The starting design was a 92-residue minibinder that sat with one strand and one helix against its target, the cell shape determination protein CcmA from Spirochaetales. These structures and binding changes are a computer's predictions, not experimental observations.

Target sequence: MYEIKDSKPFDTDEEDFDTVMASDISFTGNIRFSKPFMIKGKMNGTIEASSDLLIDTNAEVNADISTERVLVRGKVVGNIKGKKLVYVASTGSVIGDISSAQVVLEPGSVFSGKCSMSGM

Starting binder: DKNPGPSPGFYPFRFTLKVPKKGDKNKKKPEVIDFPVPAKFDSPEFSQKFLKKALEKYKEYKKNPNLSPEEIKKKLEKALKEILKELEKEQQ

Predicted structure:
């Protein structure tokens, strides 16, 4: 019997994010951030950061992503480098390569590409 | 040499707002805001602060039901210029 308290890989409450891109926004360009960022809308381009990224359930991201930790609940087309963690939730979909020290794919998630775990 | 005119800038922020327009049937055309930012401001801290402030202004304007999508675009474009000036002063 383990008495281990459930802990999320990182917070998923909107109030814990510094910046939230609303679902009615479609952004094209380069997003760079150093504090937690949540995407609920559409994103095209690149994401280069050093913090937590949450891609929410209805979000559509066509971008190459490089940051510390990524939680994918929506759709990503592109390569993901999550230095510490890439977590693809049951609603999440990734088409492209994933590189991270730790990769978690929940049952029901969709992943098509190469997965590389460096152990860093 | 690749000169598209007087202010080709760096384009890290292009907003496409998906707003309904009366009279447009079938397919709704979004309002597009292109806001070039000079390359010297391309840092994670600046980029996130700028985008955060821009998104907060959009949320503020969107709450006003009397503003048309075109009016929101104009207000946001003005706000983006003011935000850029504000952040420039903070970077001394």

The binder's first strand paired with a target strand, R14 and T16 making backbone hydrogen bonds to target T28 and S26, while F13 and F15 leaned on target F27. The binder's first helix lay alongside, running from target R32 and F33 at one end, across a hydrophobic patch, to target D24 at the other.

The first candidate, E45L with Q48E, was predicted to lower affinity sharply, and could not be placed reliably on the target. Binder E45 had only grazed target S34, but Q48 had hydrogen-bonded to target D18, T19 and the backbone of S34 and K35. Glutamate lacks glutamine's amide donor and would bring negative charge near that aspartate, a plausible cause, though the replacements were not separated.

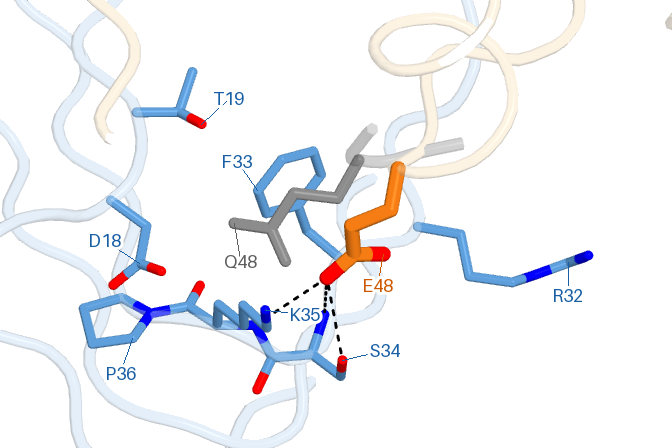
Q48E among target D18, T19 and R32 to P36, with the old side chain gray, the new one orange and target residues blue. Here and below, any dashes link polar atoms that lie close in one sampled model; the description keeps to bonds found in a majority of the models.

With K59R, the modelled binder held the target about as tightly as the incumbent, the best design so far. Neither lysine nor arginine made a lasting contact from this helix position, and the starting design stayed.

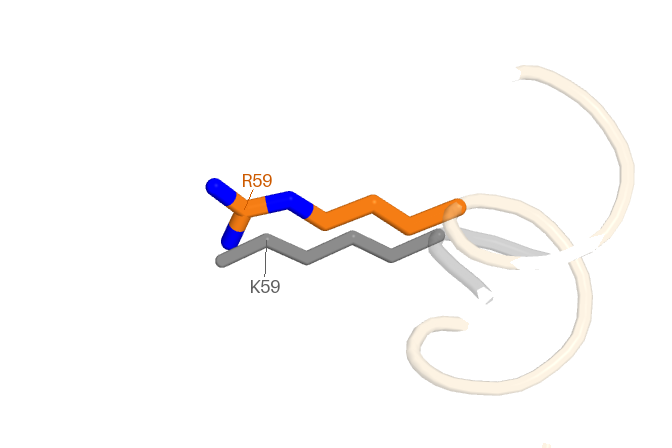
K59R, with no target residue near enough to draw.

L51T with K52I was expected to leave the binder far less able to bind, and its placement became uncertain. Binder L51 had nestled against target F27, I31 and F37, while K52 formed a salt bridge with target D18. The pair put a small polar residue on the hydrophobic patch and removed the charge pairing; either could have hurt.

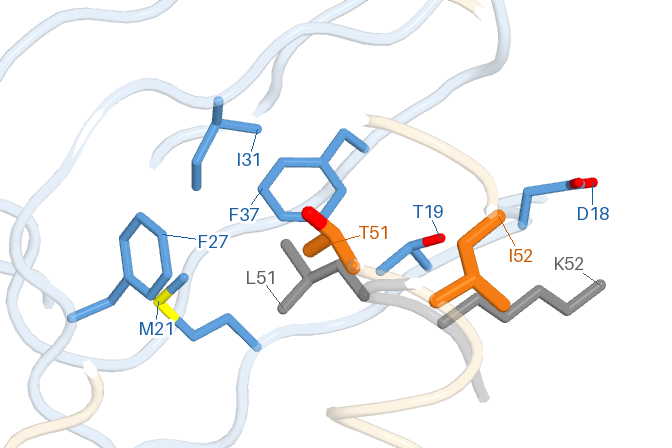
L51T and K52I with target D18, T19, M21, F27, I31 and F37.

F10I with F13Y was computed to preserve affinity and was not kept. Binder position 10 had no persistent contact either way, and Y13 rested on target F27 as phenylalanine had, suggesting room for a hydroxyl on the ring.

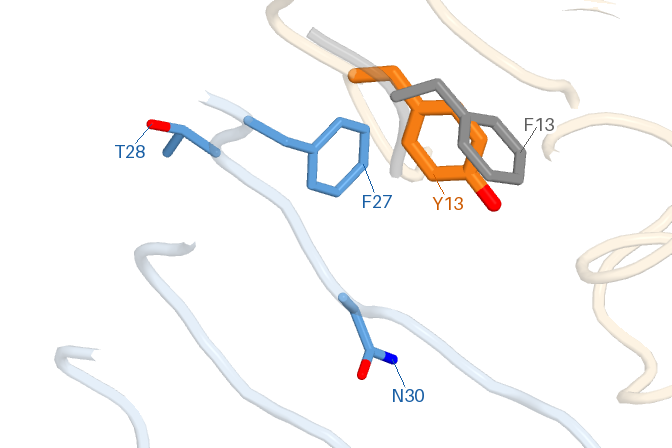
F13Y beside target F27, T28 and N30.

For L17H with P44Y, the prediction was much looser binding, with no dependable docking. Binder L17 had brushed target I25, and P44 had sat against target R32 and F33. Tyrosine may have been too bulky there, but the polar histidine on the strand could also have been responsible.

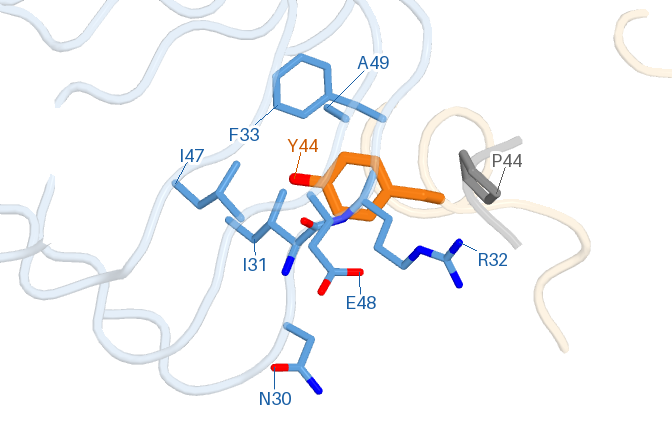
P44Y laid onto the earlier design's pose, near target N30 to F33 and I47 to A49.

P44T with Q48I was likewise predicted to leave a much poorer binder, whose position was unresolved. Threonine replaced the proline against target R32 and F33, and isoleucine could make none of binder Q48's side-chain hydrogen bonds. Suspicion again fell on losing that glutamine, though it was not changed alone.

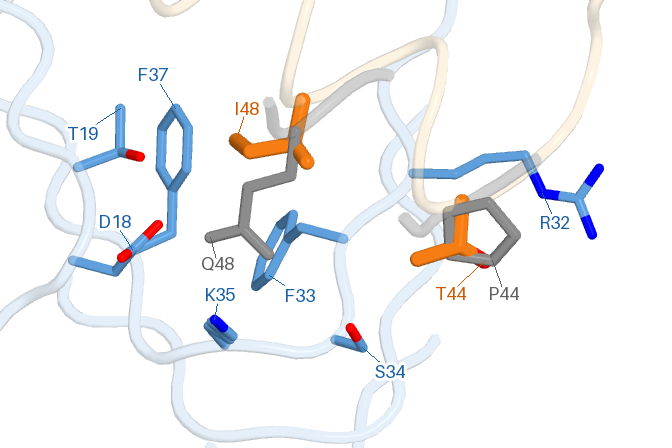
Q48I and P44T with target D18, T19, R32 to K35 and F37.

The candidate combining R14I and E45S carried a large computed loss of affinity and no trustworthy binding arrangement. Binder R14 had lain against target T28 and paired with its backbone, whereas E45 hardly reached the target. Isoleucine can make the same backbone bond, so the contacts did not readily explain so large a loss.

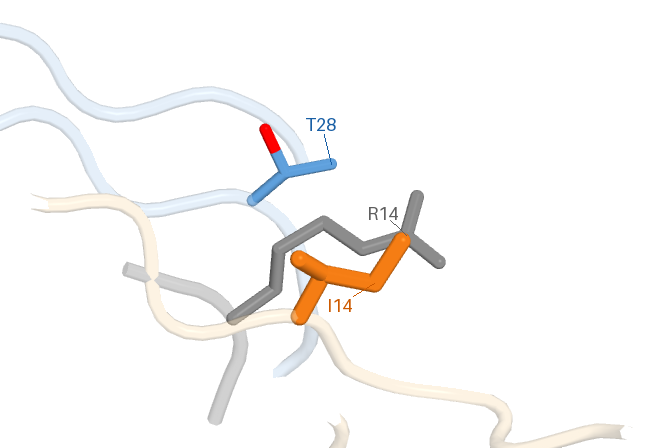
R14I next to target T28.

L51D alone was modelled as binding far more loosely, with no settled place on the target. It put a carboxylate where leucine had met target F27, I31 and F37. Burying a charge among nonpolar side chains is costly, which probably accounted for the result.

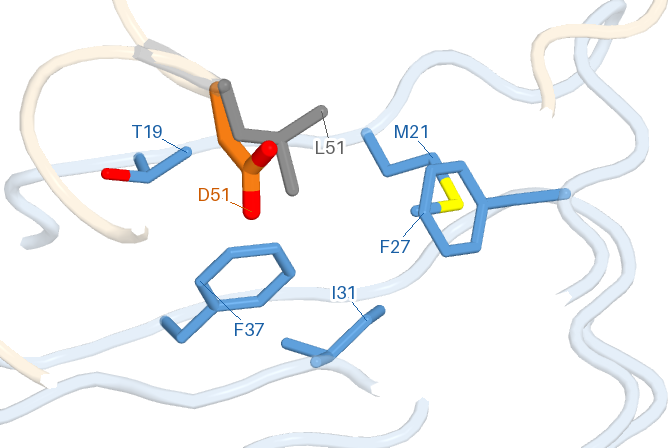
L51D laid onto the earlier design's pose, facing target T19, M21, F27, I31 and F37.

F41Y was expected to leave the binder about as capable as before. Neither ring at this loop position engaged the target consistently, and the replacement was not retained.

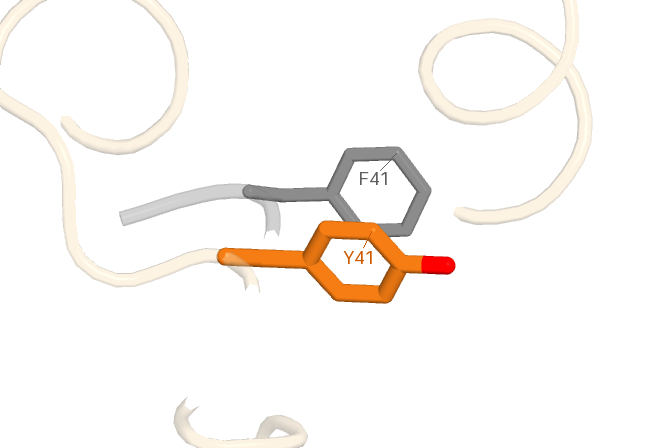
F41Y, with no target residue within drawing range.

L51I was predicted to keep affinity roughly level. Isoleucine held on to target I31 and F37 but lost F27, while binder S47 gained a hydrogen bond to the backbone of target R32. Set beside the aspartate and threonine candidates, this suggested that hydrophobic bulk mattered more than exact shape. The starting design remained the incumbent.

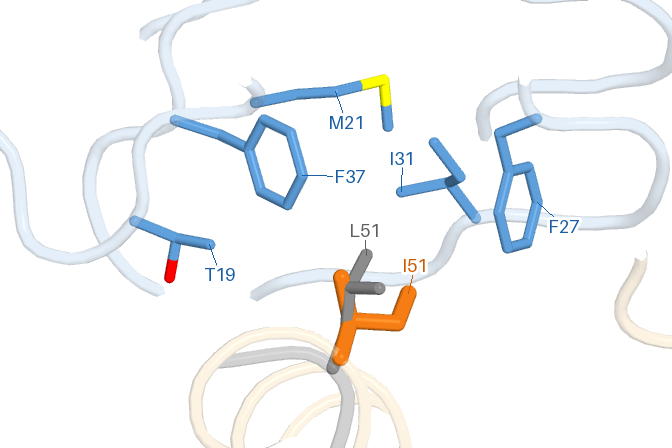
L51I facing target T19, M21, F27, I31 and F37.

With R14Y, computed binding was looser, and the complex could not be modelled with confidence. The arginine that had lain along target T28 was the only residue changed, so its side chain seemed to matter in addition to its backbone bond. A long, flexible residue may suit this site better than a ring or a branched one.

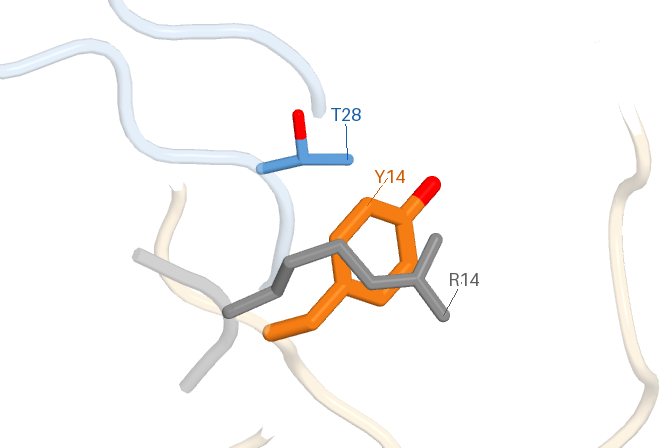
R14Y laid onto the earlier design's pose, beside target T28.

K18N was predicted to make the binder better able to bind. The lysine, in the loop just past the first strand, had scarcely reached target D24. Asparagine made a backbone-to-backbone hydrogen bond with it, and binder V19 gained both a backbone bond and a close contact with the same residue. The shorter side chain apparently let the loop extend the strand pairing, and this candidate became the incumbent.

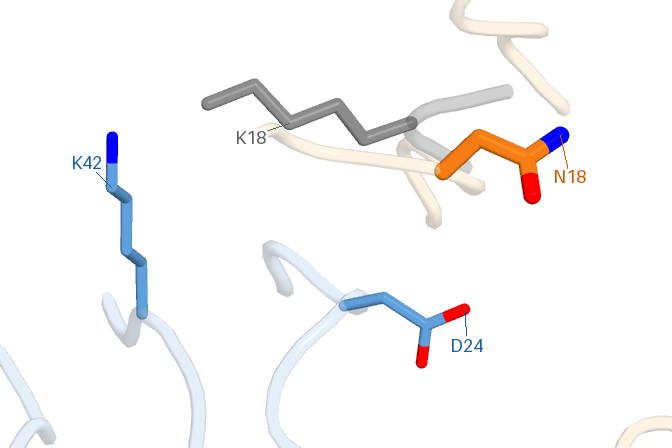
K18N with target D24 and K42.

F15K with L55I, made on that new background, lowered modelled affinity greatly and left the docking in doubt. Binder F15 had been covering target I25 and F27, and L55 had touched target M21. A charged lysine seemed ill suited to that nonpolar surface, although the branched isoleucine, less comfortable in a helix, might have contributed.

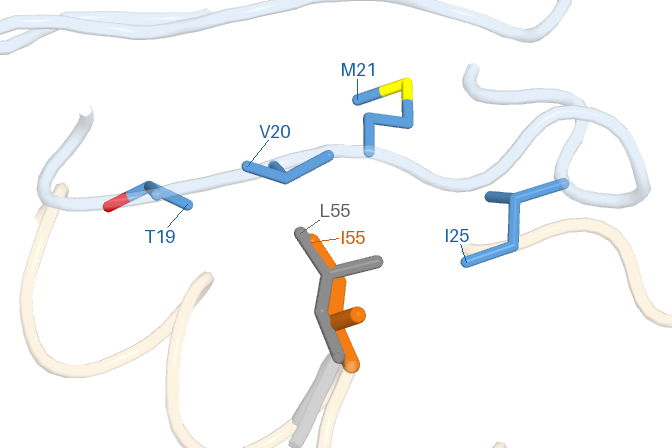
L55I near target T19, V20, M21 and I25.

For D42N with P44Q, the prediction was tighter binding. Binder N42 kept the backbone hydrogen bond to target R32 but gave up the salt bridge. Where proline had touched only R32 in the incumbent, glutamine also reached target F33 and A49 and hydrogen-bonded to S50. That wider reach plausibly outweighed the lost charge pair, though neither replacement was tested alone. Both were carried forward.

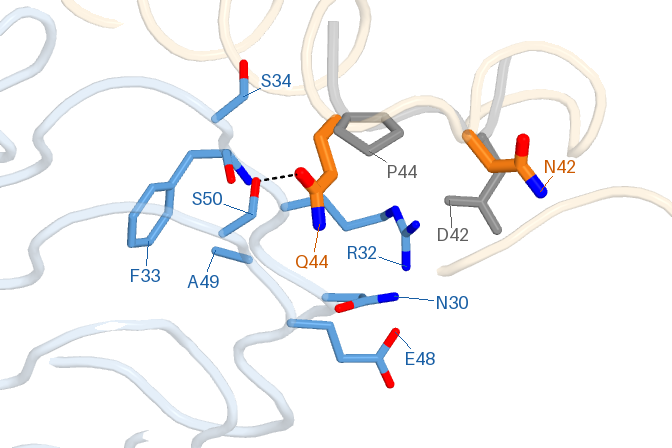
P44Q and D42N with target N30, R32 to S34 and E48 to S50.

K59R with K62R was expected to leave the binder less able to bind. Binder R59 just skimmed target V20 and A22, and R62 kept the salt bridge to target D24, but binder N18 and V19 both lost their backbone bonds to D24. The cost may have lain in that loosened loop, and the pair was dropped.

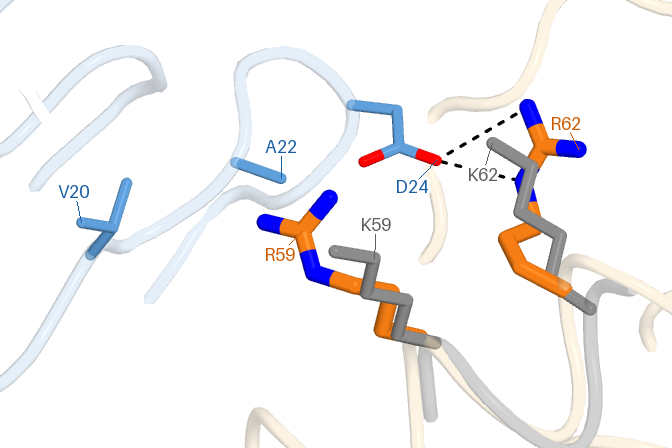
K62R and K59R near target V20, A22 and D24.

V19L with Q91A was computed to reduce affinity and was also set aside. Binder V19 had bonded to the backbone of target D24 and fitted against D24 and S26; leucine retained only a glancing touch on D24. Position 91, in the second helix, made no sustained contact either way, so the larger loop residue was the likelier cause.

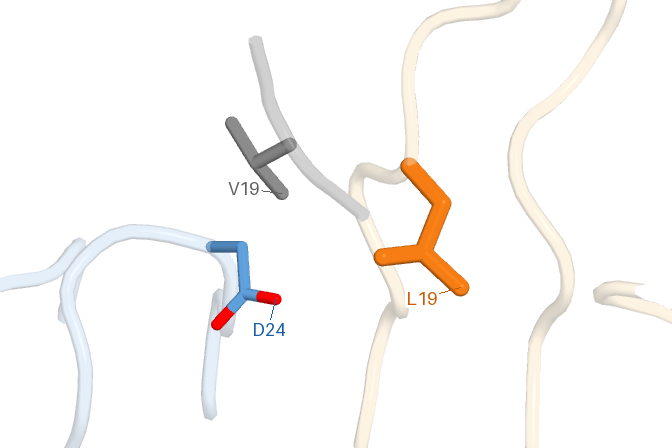
V19L beside target D24, with the old binder laid onto the new pose.

With L55F and K62R, the modelled binder gripped the target more tightly, and this became the incumbent. Phenylalanine kept leucine's contact with target M21 and added I25, while R62 maintained the salt bridge to target D24. Binder L17 settled against target I25, and N18 drew against target D24 and hydrogen-bonded to S26, although V19 lost its backbone bond. Since K62R had also appeared in a weaker candidate, fuller coverage by the ring was the more attractive explanation, but it was not isolated.

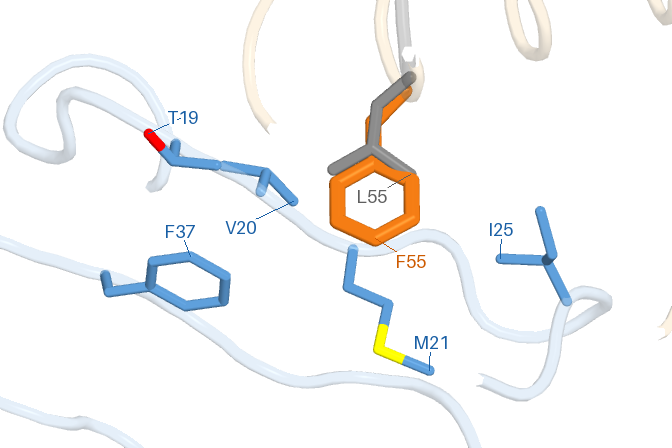
L55F with target T19, V20, M21, I25 and F37.

F13P was predicted to leave the binder much less able to bind. The ring's contact with target F27 vanished, and proline merely grazed target N30. Binder R14, F15 and N18 lost contacts with target T28, I25 and D24 respectively, despite new ones from F55 to target T19 and R62 to target D24. Unlike the tolerated tyrosine, proline lacks an aromatic ring and a backbone NH, and probably distorted the strand.

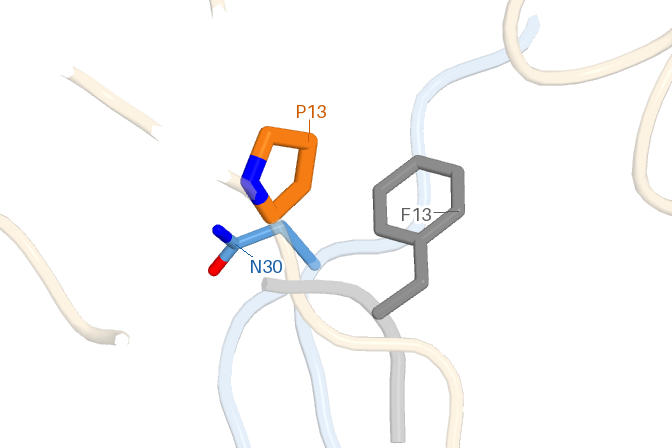
F13P near target N30, with the old binder laid onto the new pose.

Q44P with Y58F lowered computed affinity and was not kept. The restored proline still met target R32 and F33 but lost S34, A49 and the hydrogen bond to S50. Binder F58 stayed against target D24 and I25, without tyrosine's hydrogen bonds to D24 and its backbone. Binder N18 also eased away from D24, while F55 gained target T19. Polar bonds were lost at both ends of the helix, and either loss could have mattered.

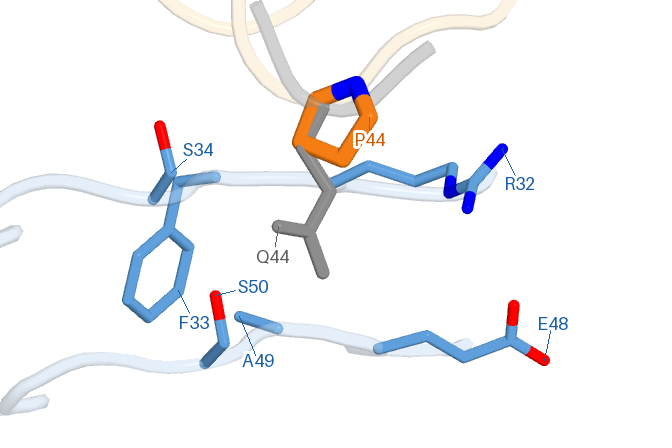
Q44P with target R32 to S34 and E48 to S50.

The best design overall carried K18N, D42N, P44Q, L55F and K62R. It was predicted to bind far better than the start, with a confidently modelled interface.

Final binder: DKNPGPSPGFYPFRFTLNVPKKGDKNKKKPEVIDFPVPAKFNSQEFSQKFLKKAFEKYKEYRKNPNLSPEEIKKKLEKALKEILKELEKEQQ

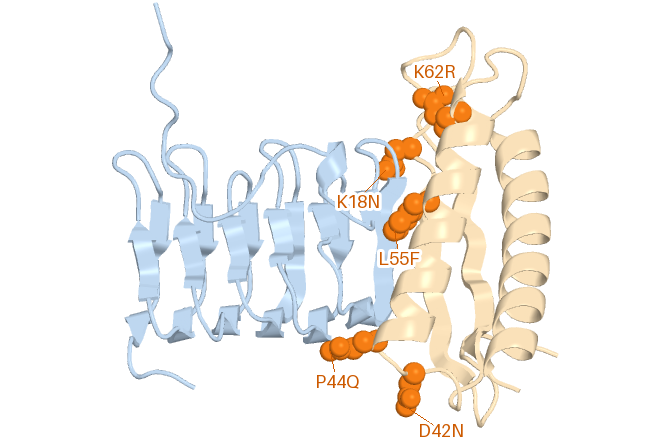
The whole final complex, with the target pale blue, the binder pale orange and side chains that differ from the start as orange spheres.

Taken together, the predictions favored a binder that paired its strand with target T28 and S26 and continued to D24, with arginine at binder position 14, asparagine at 18 and valine retained at 19. The target's hydrophobic patch of M21, I25, F27, I31 and F37 was best covered by aromatic rings at binder positions 13, 15 and 55, and leucine or isoleucine at 51.

Around that patch they favored polar partners, mostly on evidence from paired replacements: binder N42 and Q44 toward target R32 and S50, Q48 and K52 toward target D18 and T19, and Y58 with a basic residue at 62 toward target D24. They disfavored charge on the hydrophobic patch, proline in the pairing strand, tyrosine at binder position 14, and replacements that stripped the hydrogen bonds from Q44, Q48 or Y58.